Researcher: The target is a PAS/PAC sensor hybrid histidine kinase from Pseudomonadota, possibly a single domain of it: MVLVVEDEAIVRTLVVDQLRELGYHVLQAADGPEGVDILNSSQVINLLLTDIGLPGMNGRLVAQAGRTCRPDLPILFMTGYAETATQAAGFLEAGMGLITKPFEMEALAQRVRDTMTQAPLRAEAPSGPAKAPI

The starting antibody Fv, with heavy (HC) and light (LC) chains each numbered sequentially: VH: EVQLQESGPSLVKPSQTLSLTCSVTGDSSTLVYWNWIRKFPGNKLEYMGYIFFEEYTRYNPSLKSRISITRDTSKNQYYLQLNSVTTEDTATYYCARRIILGGFEYWGQGTTLTVSS VL: DVLMTQTPLSLPVSLGDQASISCRSSQSLLRGNGNNYLEWYLQKPGQSPKLLIYKGSNRASGVPDRFSGSGSGTDFTLKISRVEAEDLGVYYCFQSYTDTWTFGAGTKLELK

A model of the two together, with the target as the first chain:
Amino acid sequence: MVLVVEDEAIVRTLVVDQLRELGYHVLQAADGPEGVDILNSSQVINLLLTDIGLPGMNGRLVAQAGRTCRPDLPILFMTGYAETATQAAGFLEAGMGLITKPFEMEALAQRVRDTMTQAPLRAEAPSGPAKAPI
Amino acid sequence: EVQLQESGPSLVKPSQTLSLTCSVTGDSSTLVYWNWIRKFPGNKLEYMGYIFFEEYTRYNPSLKSRISITRDTSKNQYYLQLNSVTTEDTATYYCARRIILGGFEYWGQGTTLTVSS
Amino acid sequence: DVLMTQTPLSLPVSLGDQASISCRSSQSLLRGNGNNYLEWYLQKPGQSPKLLIYKGSNRASGVPDRFSGSGSGTDFTLKISRVEAEDLGVYYCFQSYTDTWTFGAGTKLELK
Repeated sequence: MVLVVEDEAIVRTLVVDQLRELGYHVLQAADGPEGVDILNSSQVINLLLTDIGLPGMNGRLVAQAGRTCRPDLPILFMTGYAETATQAAGFLEAGMGLITKPFEMEALAQRVRDTMTQAPLRAEAPSGPAKAPI
Repeated sequence: EVQLQESGPSLVKPSQTLSLTCSVTGDSSTLVYWNWIRKFPGNKLEYMGYIFFEEYTRYNPSLKSRISITRDTSKNQYYLQLNSVTTEDTATYYCARRIILGGFEYWGQGTTLTVSS
Repeated sequence: DVLMTQTPLSLPVSLGDQASISCRSSQSLLRGNGNNYLEWYLQKPGQSPKLLIYKGSNRASGVPDRFSGSGSGTDFTLKISRVEAEDLGVYYCFQSYTDTWTFGAGTKLELK
């Protein structure tokens, strides 16, 4: 189960479609507060994929909220800016990754797998990255 | 149980800065909005703003040039600063705790501030 | 800014009456997650405001079932099936949809 937080509807649709083609169940949010709402719920979330450059509540704050309620949550940041990517490298923690837009489906698939397998494990999950039921 | 209590002056002169403290007890949650709300004479409620975590703030646009909300997590306190007050800022001030979709479940008792020479 | 219009502004009642208060927003408060970002509050004389309803229709903990919230999008209603003396006070709707949260003007529920 992947939560996608992206404010641009066209980009959000493309990312969600790509993830569903790869076999993931996907939840989506159009802004930071909506994303935090889902993270603060009982929903099973195996990966947060968030744009850093969200207007208002940015992706760093969404990630911080996600790690507050889900300490082992794998997080993949999306960015379209070289300057933002440099700043993001300064706050990436264990289990966090970065991908630069635009990206191809193969790059997305690899980064998602890499980020999910690098996440700290407190207890083994019963399913691999491709089979996270709700 | 979560408890909030406002403290600060009850009387301030025009052009001065109002400073209020909200003291929080009984809460270990970190994923909450820490808010200030005021009620004017005549029963109008005005949402003033919040702080989320220690740095993310949002303010009512009508107050944006005068308001500052800050938080000291080590003291379990957060603060309201309102600059350049006038008699129109006379109100009862409340602090309130909120989760995103749960509403303001916990309120302080309120503190009445009069702005008068 | 989202304009929140409450009607009526004053609602005189007898104990035991039904009461109905309307809140209309200048834009939809329904997000794609299916939730309405609208709440109802009651402030009794000498007390702090108290949450009654969140998400448009969910009763907060400890709120009697004579209170109900309904509506979606732009039009919301708070109903009290049988008004009791403890229900008197000022009712406010509130939106948390936008970056600038706002209250309605209030509806004073008072005895005839």

Modeller: All structures and outcomes here come from prediction, and no affinity is measured.

Researcher: Does swapping LC Y to K at position 37 weaken binding?

Modeller: Yes, it is predicted to. This CDR-L1 swap trades an aromatic ring for a flexible, positive chain. Neither version settles into a reliable pose, so contacts cannot explain the loss.

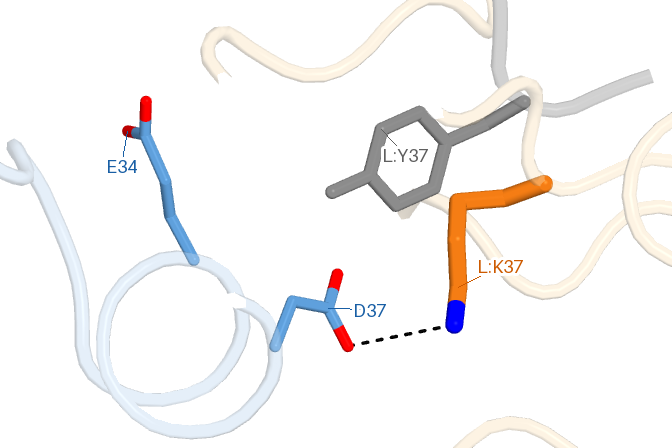
LC Y37K near target E34 and D37, with the old side chain gray, the new one orange and target residues blue. Each close-up shows one of several predicted models, with close polar atoms joined by dashes; some don't hold up in repeat predictions, and the text doesn't count them.

Researcher: What is your best estimate for LC Y to V at position 37: stronger, weaker or preserved binding?

Modeller: Weaker, by this estimate. The pose remains uncertain, but with both lysine and valine falling short, tyrosine's ring or hydroxyl may matter. The starting design remains the running best.

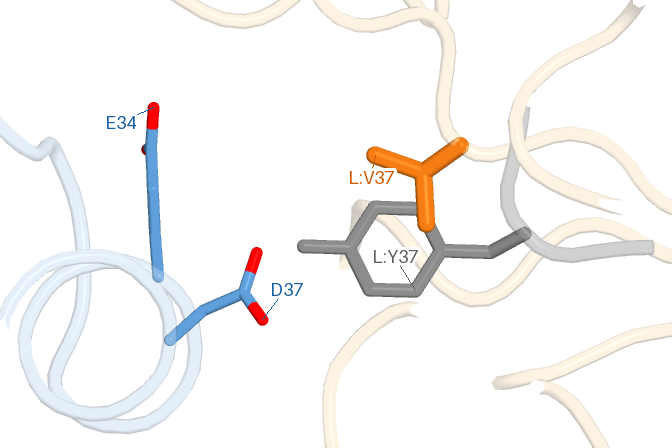
LC Y37V near target E34 and D37.

Researcher: Judge HC I to G at position 100 together with LC N to S at position 33. Does binding drop?

Modeller: No, predicted binding climbs, and both swaps enter the running best. A credible pose emerges, with LC S33 hydrogen bonding to target E34, including through the backbone, and HC G100 in CDR-H3 grazing target D37. Smaller residues may let the loops settle, though neither swap can take sole credit.

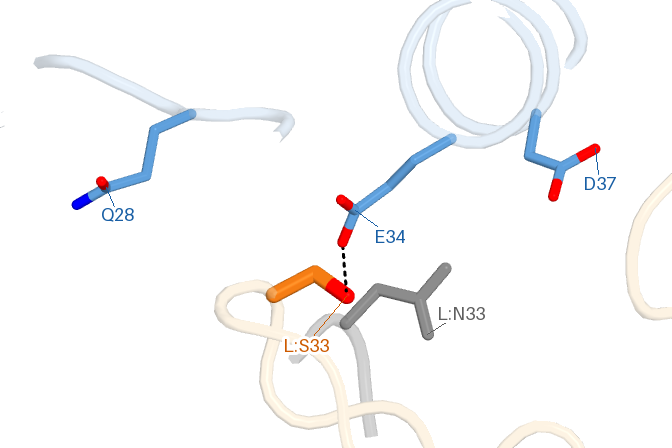
LC N33S near target Q28, E34 and D37.

Researcher: Does HC Y to N at position 56 improve recognition of the target?

Modeller: No, predicted recognition worsens sharply. This CDR-H2 tyrosine lies against target G56, M57 and L61 and hydrogen bonds to the M57 backbone. With asparagine, no dependable pose remains, probably because a short amide cannot replace the ring's nonpolar surface and reach.

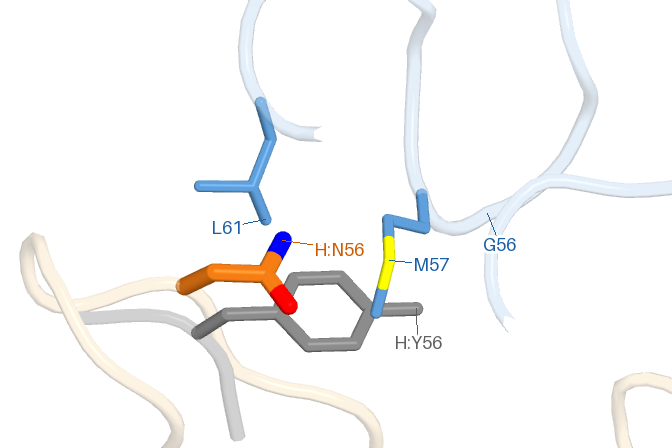
HC Y56N near target G56, M57 and L61.

Researcher: Does LC G to L at position 32 weaken binding?

Modeller: No, the prediction is that it strengthens it. Glycine only brushes target E34, whereas leucine rests against target R12 and A30 and makes a backbone hydrogen bond to E34. It seems to cover surface that glycine leaves bare, and it joins the running best.

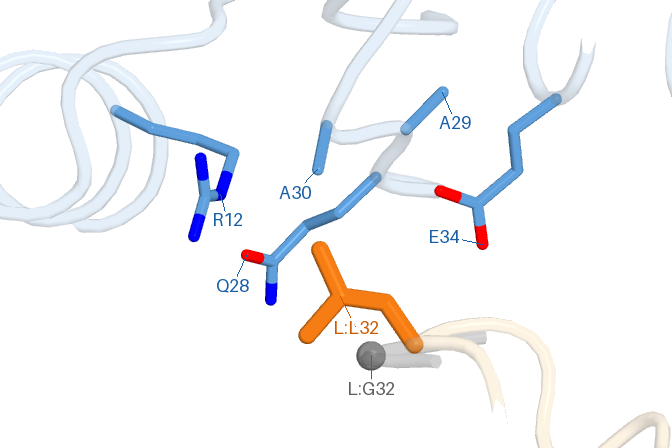
LC G32L near target R12, Q28, A29, A30 and E34.

Researcher: How would you estimate binding with HC E to M at position 54 plus LC Y to K at position 97?

Modeller: It strengthens, by this estimate, and both carry forward. HC E54 has no lasting contact, while methionine meets target L61, a natural hydrophobic partner. LC L32 also gains target Q28, and LC S33 gains target I38. LC position 97, in CDR-L3, has no stable contact either way. Methionine is the more obvious explanation, but its effect is not isolated.

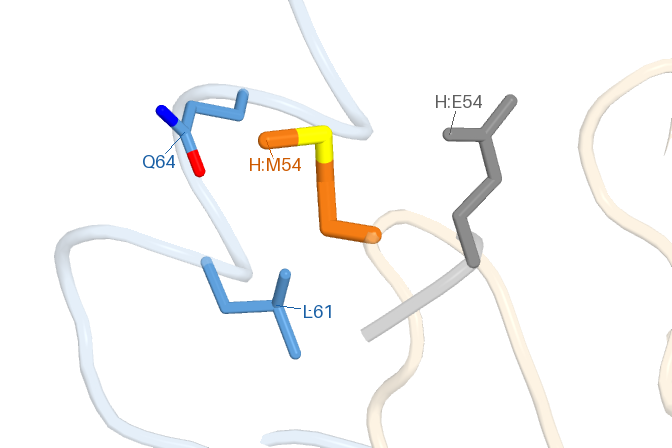
HC E54M near target L61 and Q64.

Researcher: Judge HC L to I at position 101 with LC T to S at position 98. Does binding drop?

Modeller: No, it climbs in the model, making this the running best. Both leucine and isoleucine lean on target D37, and neither residue at LC 98 holds a contact. The contacts leave this gain unexplained.

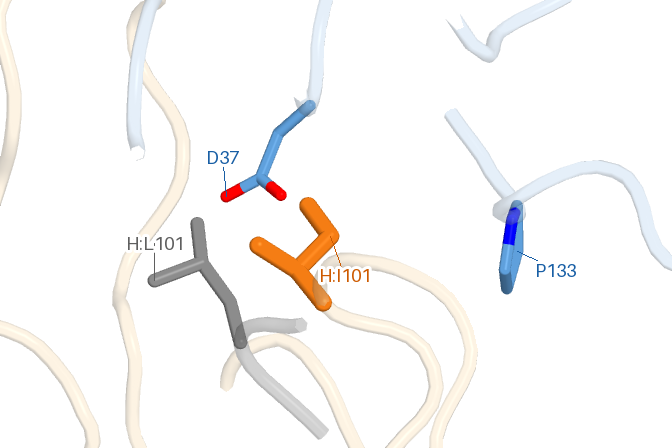
HC L101I near target D37 and P133.

Researcher: Does HC L to A at position 31 improve recognition?

Modeller: No, computed recognition worsens. This CDR-H1 leucine spans target N40, A65 and C69, while alanine reaches only A65. Elsewhere HC F52 picks up target A65, HC I99 picks up target N40, and LC S33 adds a hydrogen bond to target E34, apparently without making up for the lost bulk.

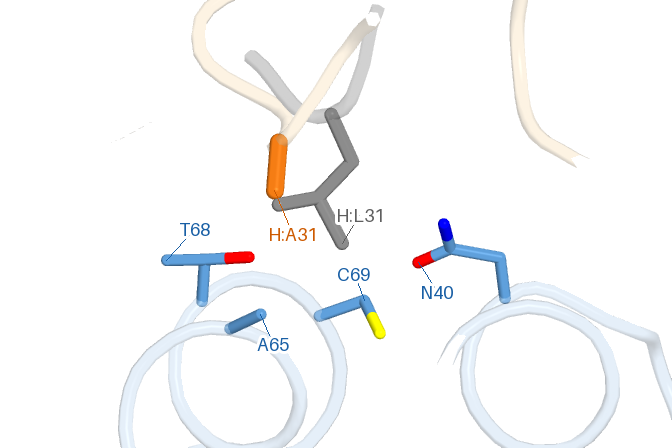
HC L31A near target N40, A65, T68 and C69.

Researcher: Does HC L to W at position 31 weaken binding?

Modeller: Yes, substantially, according to the prediction. Tryptophan touches target T68 and C69 but gives up N40 and A65, and HC M54 loses target L61. Taken with alanine, this suggests a site that suits a medium-sized side chain, so leucine stays.

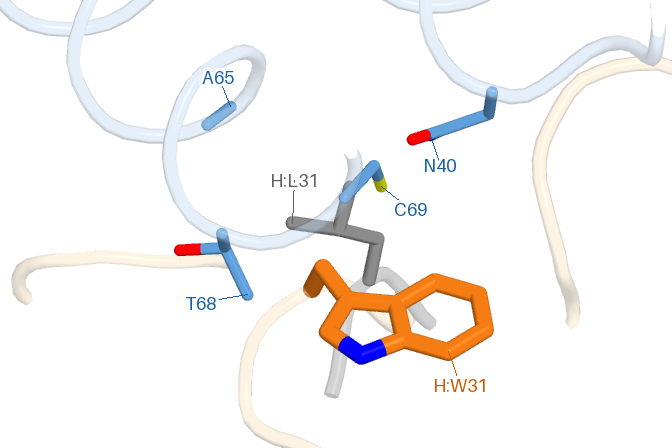
HC L31W near target N40, A65, T68 and C69.

Researcher: What is your estimate for LC L to H at position 32 with LC K to F at position 55?

Modeller: Binding weakens greatly, by this estimate. Leucine now covers target R12, Q28, A29 and A30, but histidine retains only Q28. LC positions 32 and 33 both lose their backbone hydrogen bonds to target E34, and LC D99 sits near target D31, pairing two negative charges. LC 55, in CDR-L2, has no consistent contact before or after. I suspect the polar ring disrupts CDR-L1, though either swap could contribute.

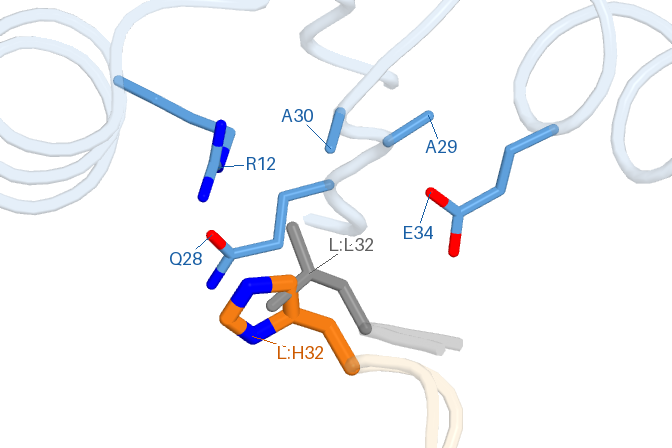
LC L32H near target R12, Q28, A29, A30 and E34.

Researcher: Judge HC S to I at position 29 with HC T to R at position 30. Does binding drop?

Modeller: Yes, predicted binding drops. Arginine lies against target T68 just as threonine does, and HC 29 engages the target in neither design. The contacts offer no clear cause.

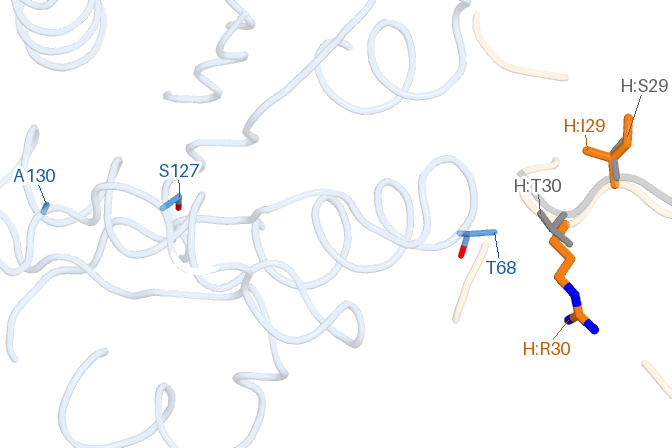
HC S29I and T30R near target T68, S127 and A130.

Researcher: Does HC Y to W at position 33, with HC I to V at position 101, improve recognition?

Modeller: No, recognition is predicted to worsen. Tyrosine skims target P33, D37 and M57, while tryptophan settles on target V36. Meanwhile valine, a carbon shorter than isoleucine, only grazes target D37. That lost packing may outweigh the new contact, or the larger ring may fit poorly.

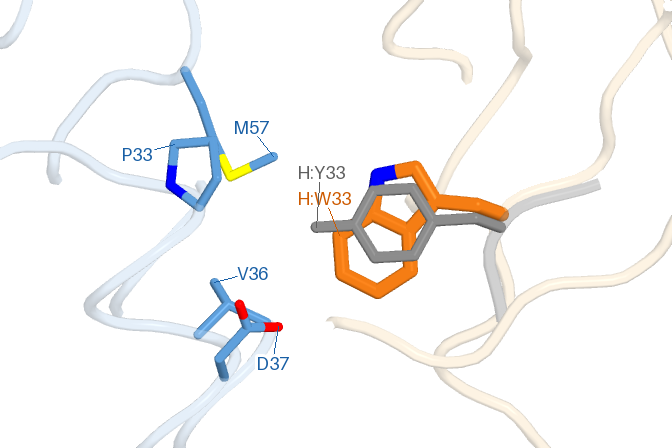
HC Y33W near target P33, V36, D37 and M57.

Researcher: Does HC G to S at position 102 weaken binding?

Modeller: No, modelled binding looks unaffected. Neither residue at this CDR-H3 position maintains a target contact, which may explain the tolerance. The running best keeps glycine.

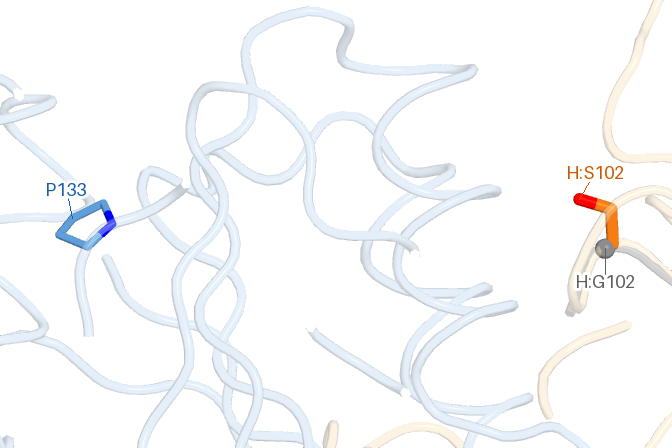
HC G102S near target P133.

Researcher: What is your estimate for HC F to L at position 52 combined with HC G to S at position 102?

Modeller: Much weaker binding, by this estimate. Phenylalanine presses against target V36 and M57, whereas leucine scarcely reaches M57. HC F53 also loses target Q64, although HC Y33 gains a hydrogen bond to target D37. Since the serine swap is neutral alone, losing the ring is the likely cause. This hydrophobic patch seems to need its breadth.

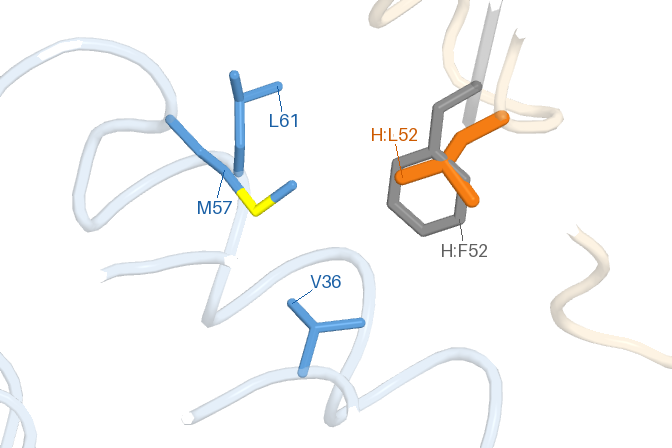
HC F52L near target V36, M57 and L61.

Researcher: Judge LC S to G at position 33. Does binding drop?

Modeller: No, it holds steady in the prediction. Glycine preserves the backbone hydrogen bond to target E34, suggesting that the hydroxyl is dispensable. The running best retains serine.

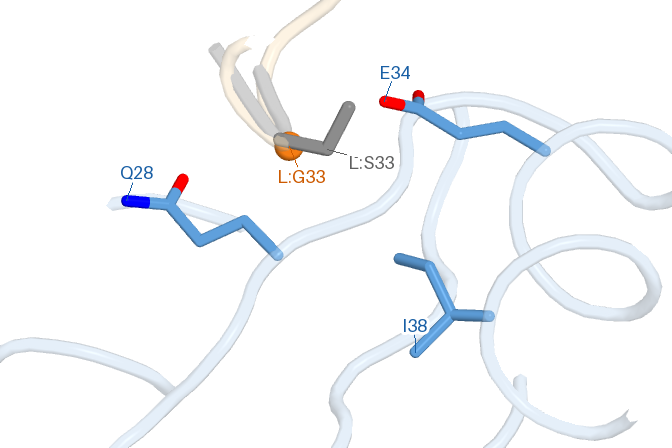
LC S33G near target Q28, E34 and I38.

Researcher: Does HC S to D at position 28 improve recognition?

Modeller: No, predicted recognition is essentially unchanged. Neither residue has a persistent contact here in CDR-H1, so the added charge probably has little to act on. The swap is not kept.

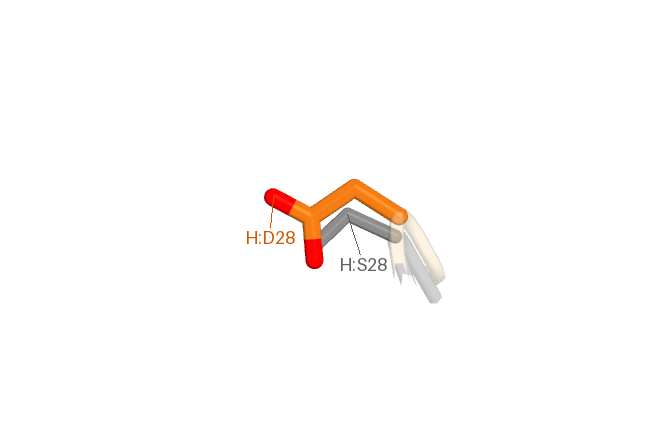
HC S28D, with no target residue close enough to draw.

Researcher: Does LC L to G at position 32 weaken binding?

Modeller: Yes, it is expected to. Reverting removes the packing on target R12, Q28, A29 and A30 and the backbone hydrogen bond to E34, leaving only a glancing touch on E34. That supports leucine's contribution even after the later swaps.

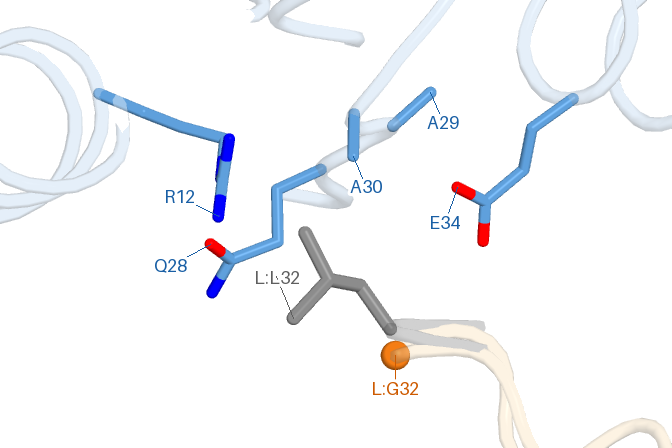
LC L32G near target R12, Q28, A29, A30 and E34.

Researcher: Which design is best overall?

Modeller: The one carrying HC E54M, I100G and L101I with LC G32L, N33S, Y97K and T98S. Its predicted binding is far better than the start's, and its modelled interface is confident.

Its sequence is: VH: EVQLQESGPSLVKPSQTLSLTCSVTGDSSTLVYWNWIRKFPGNKLEYMGYIFFMEYTRYNPSLKSRISITRDTSKNQYYLQLNSVTTEDTATYYCARRIGIGGFEYWGQGTTLTVSS VL: DVLMTQTPLSLPVSLGDQASISCRSSQSLLRLSGNNYLEWYLQKPGQSPKLLIYKGSNRASGVPDRFSGSGSGTDFTLKISRVEAEDLGVYYCFQSKSDTWTFGAGTKLELK

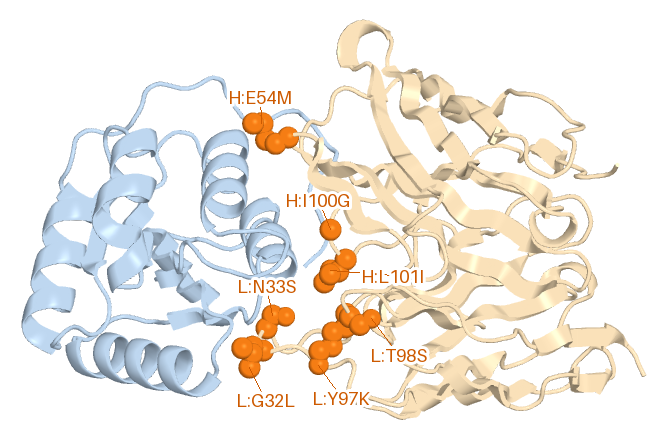
The final complex, with the target pale blue, the binder pale orange and side chains that differ from the start as orange spheres.

Researcher: What does this target want from a binder?

Modeller: The predictions favor well-fitted hydrophobic side chains along its helices and the adjoining loop. That means aromatic HC F52 on target V36 and M57, HC Y56 packing on and hydrogen bonding to target M57, and medium-sized HC L31 among target N40, A65 and C69. HC F53 covers target Q64, A65 and T68, with HC T30 also on T68 and HC M54 on target L61.

At the acidic patch, they favor polar partners backed by packing. LC R31 forms salt bridges with target D31 and E34, while LC Y37 hydrogen bonds to target D37 and HC I101 rests against it. LC L32 supplies nonpolar bulk against target R12 and Q28 to A30, and a small residue suffices at LC 33 for the backbone bond to target E34.

They argue against replacing the rings at HC 52, HC 56 or LC 37 with nonaromatic residues, stripping the side chain from LC 32, or making HC 31 much smaller or larger.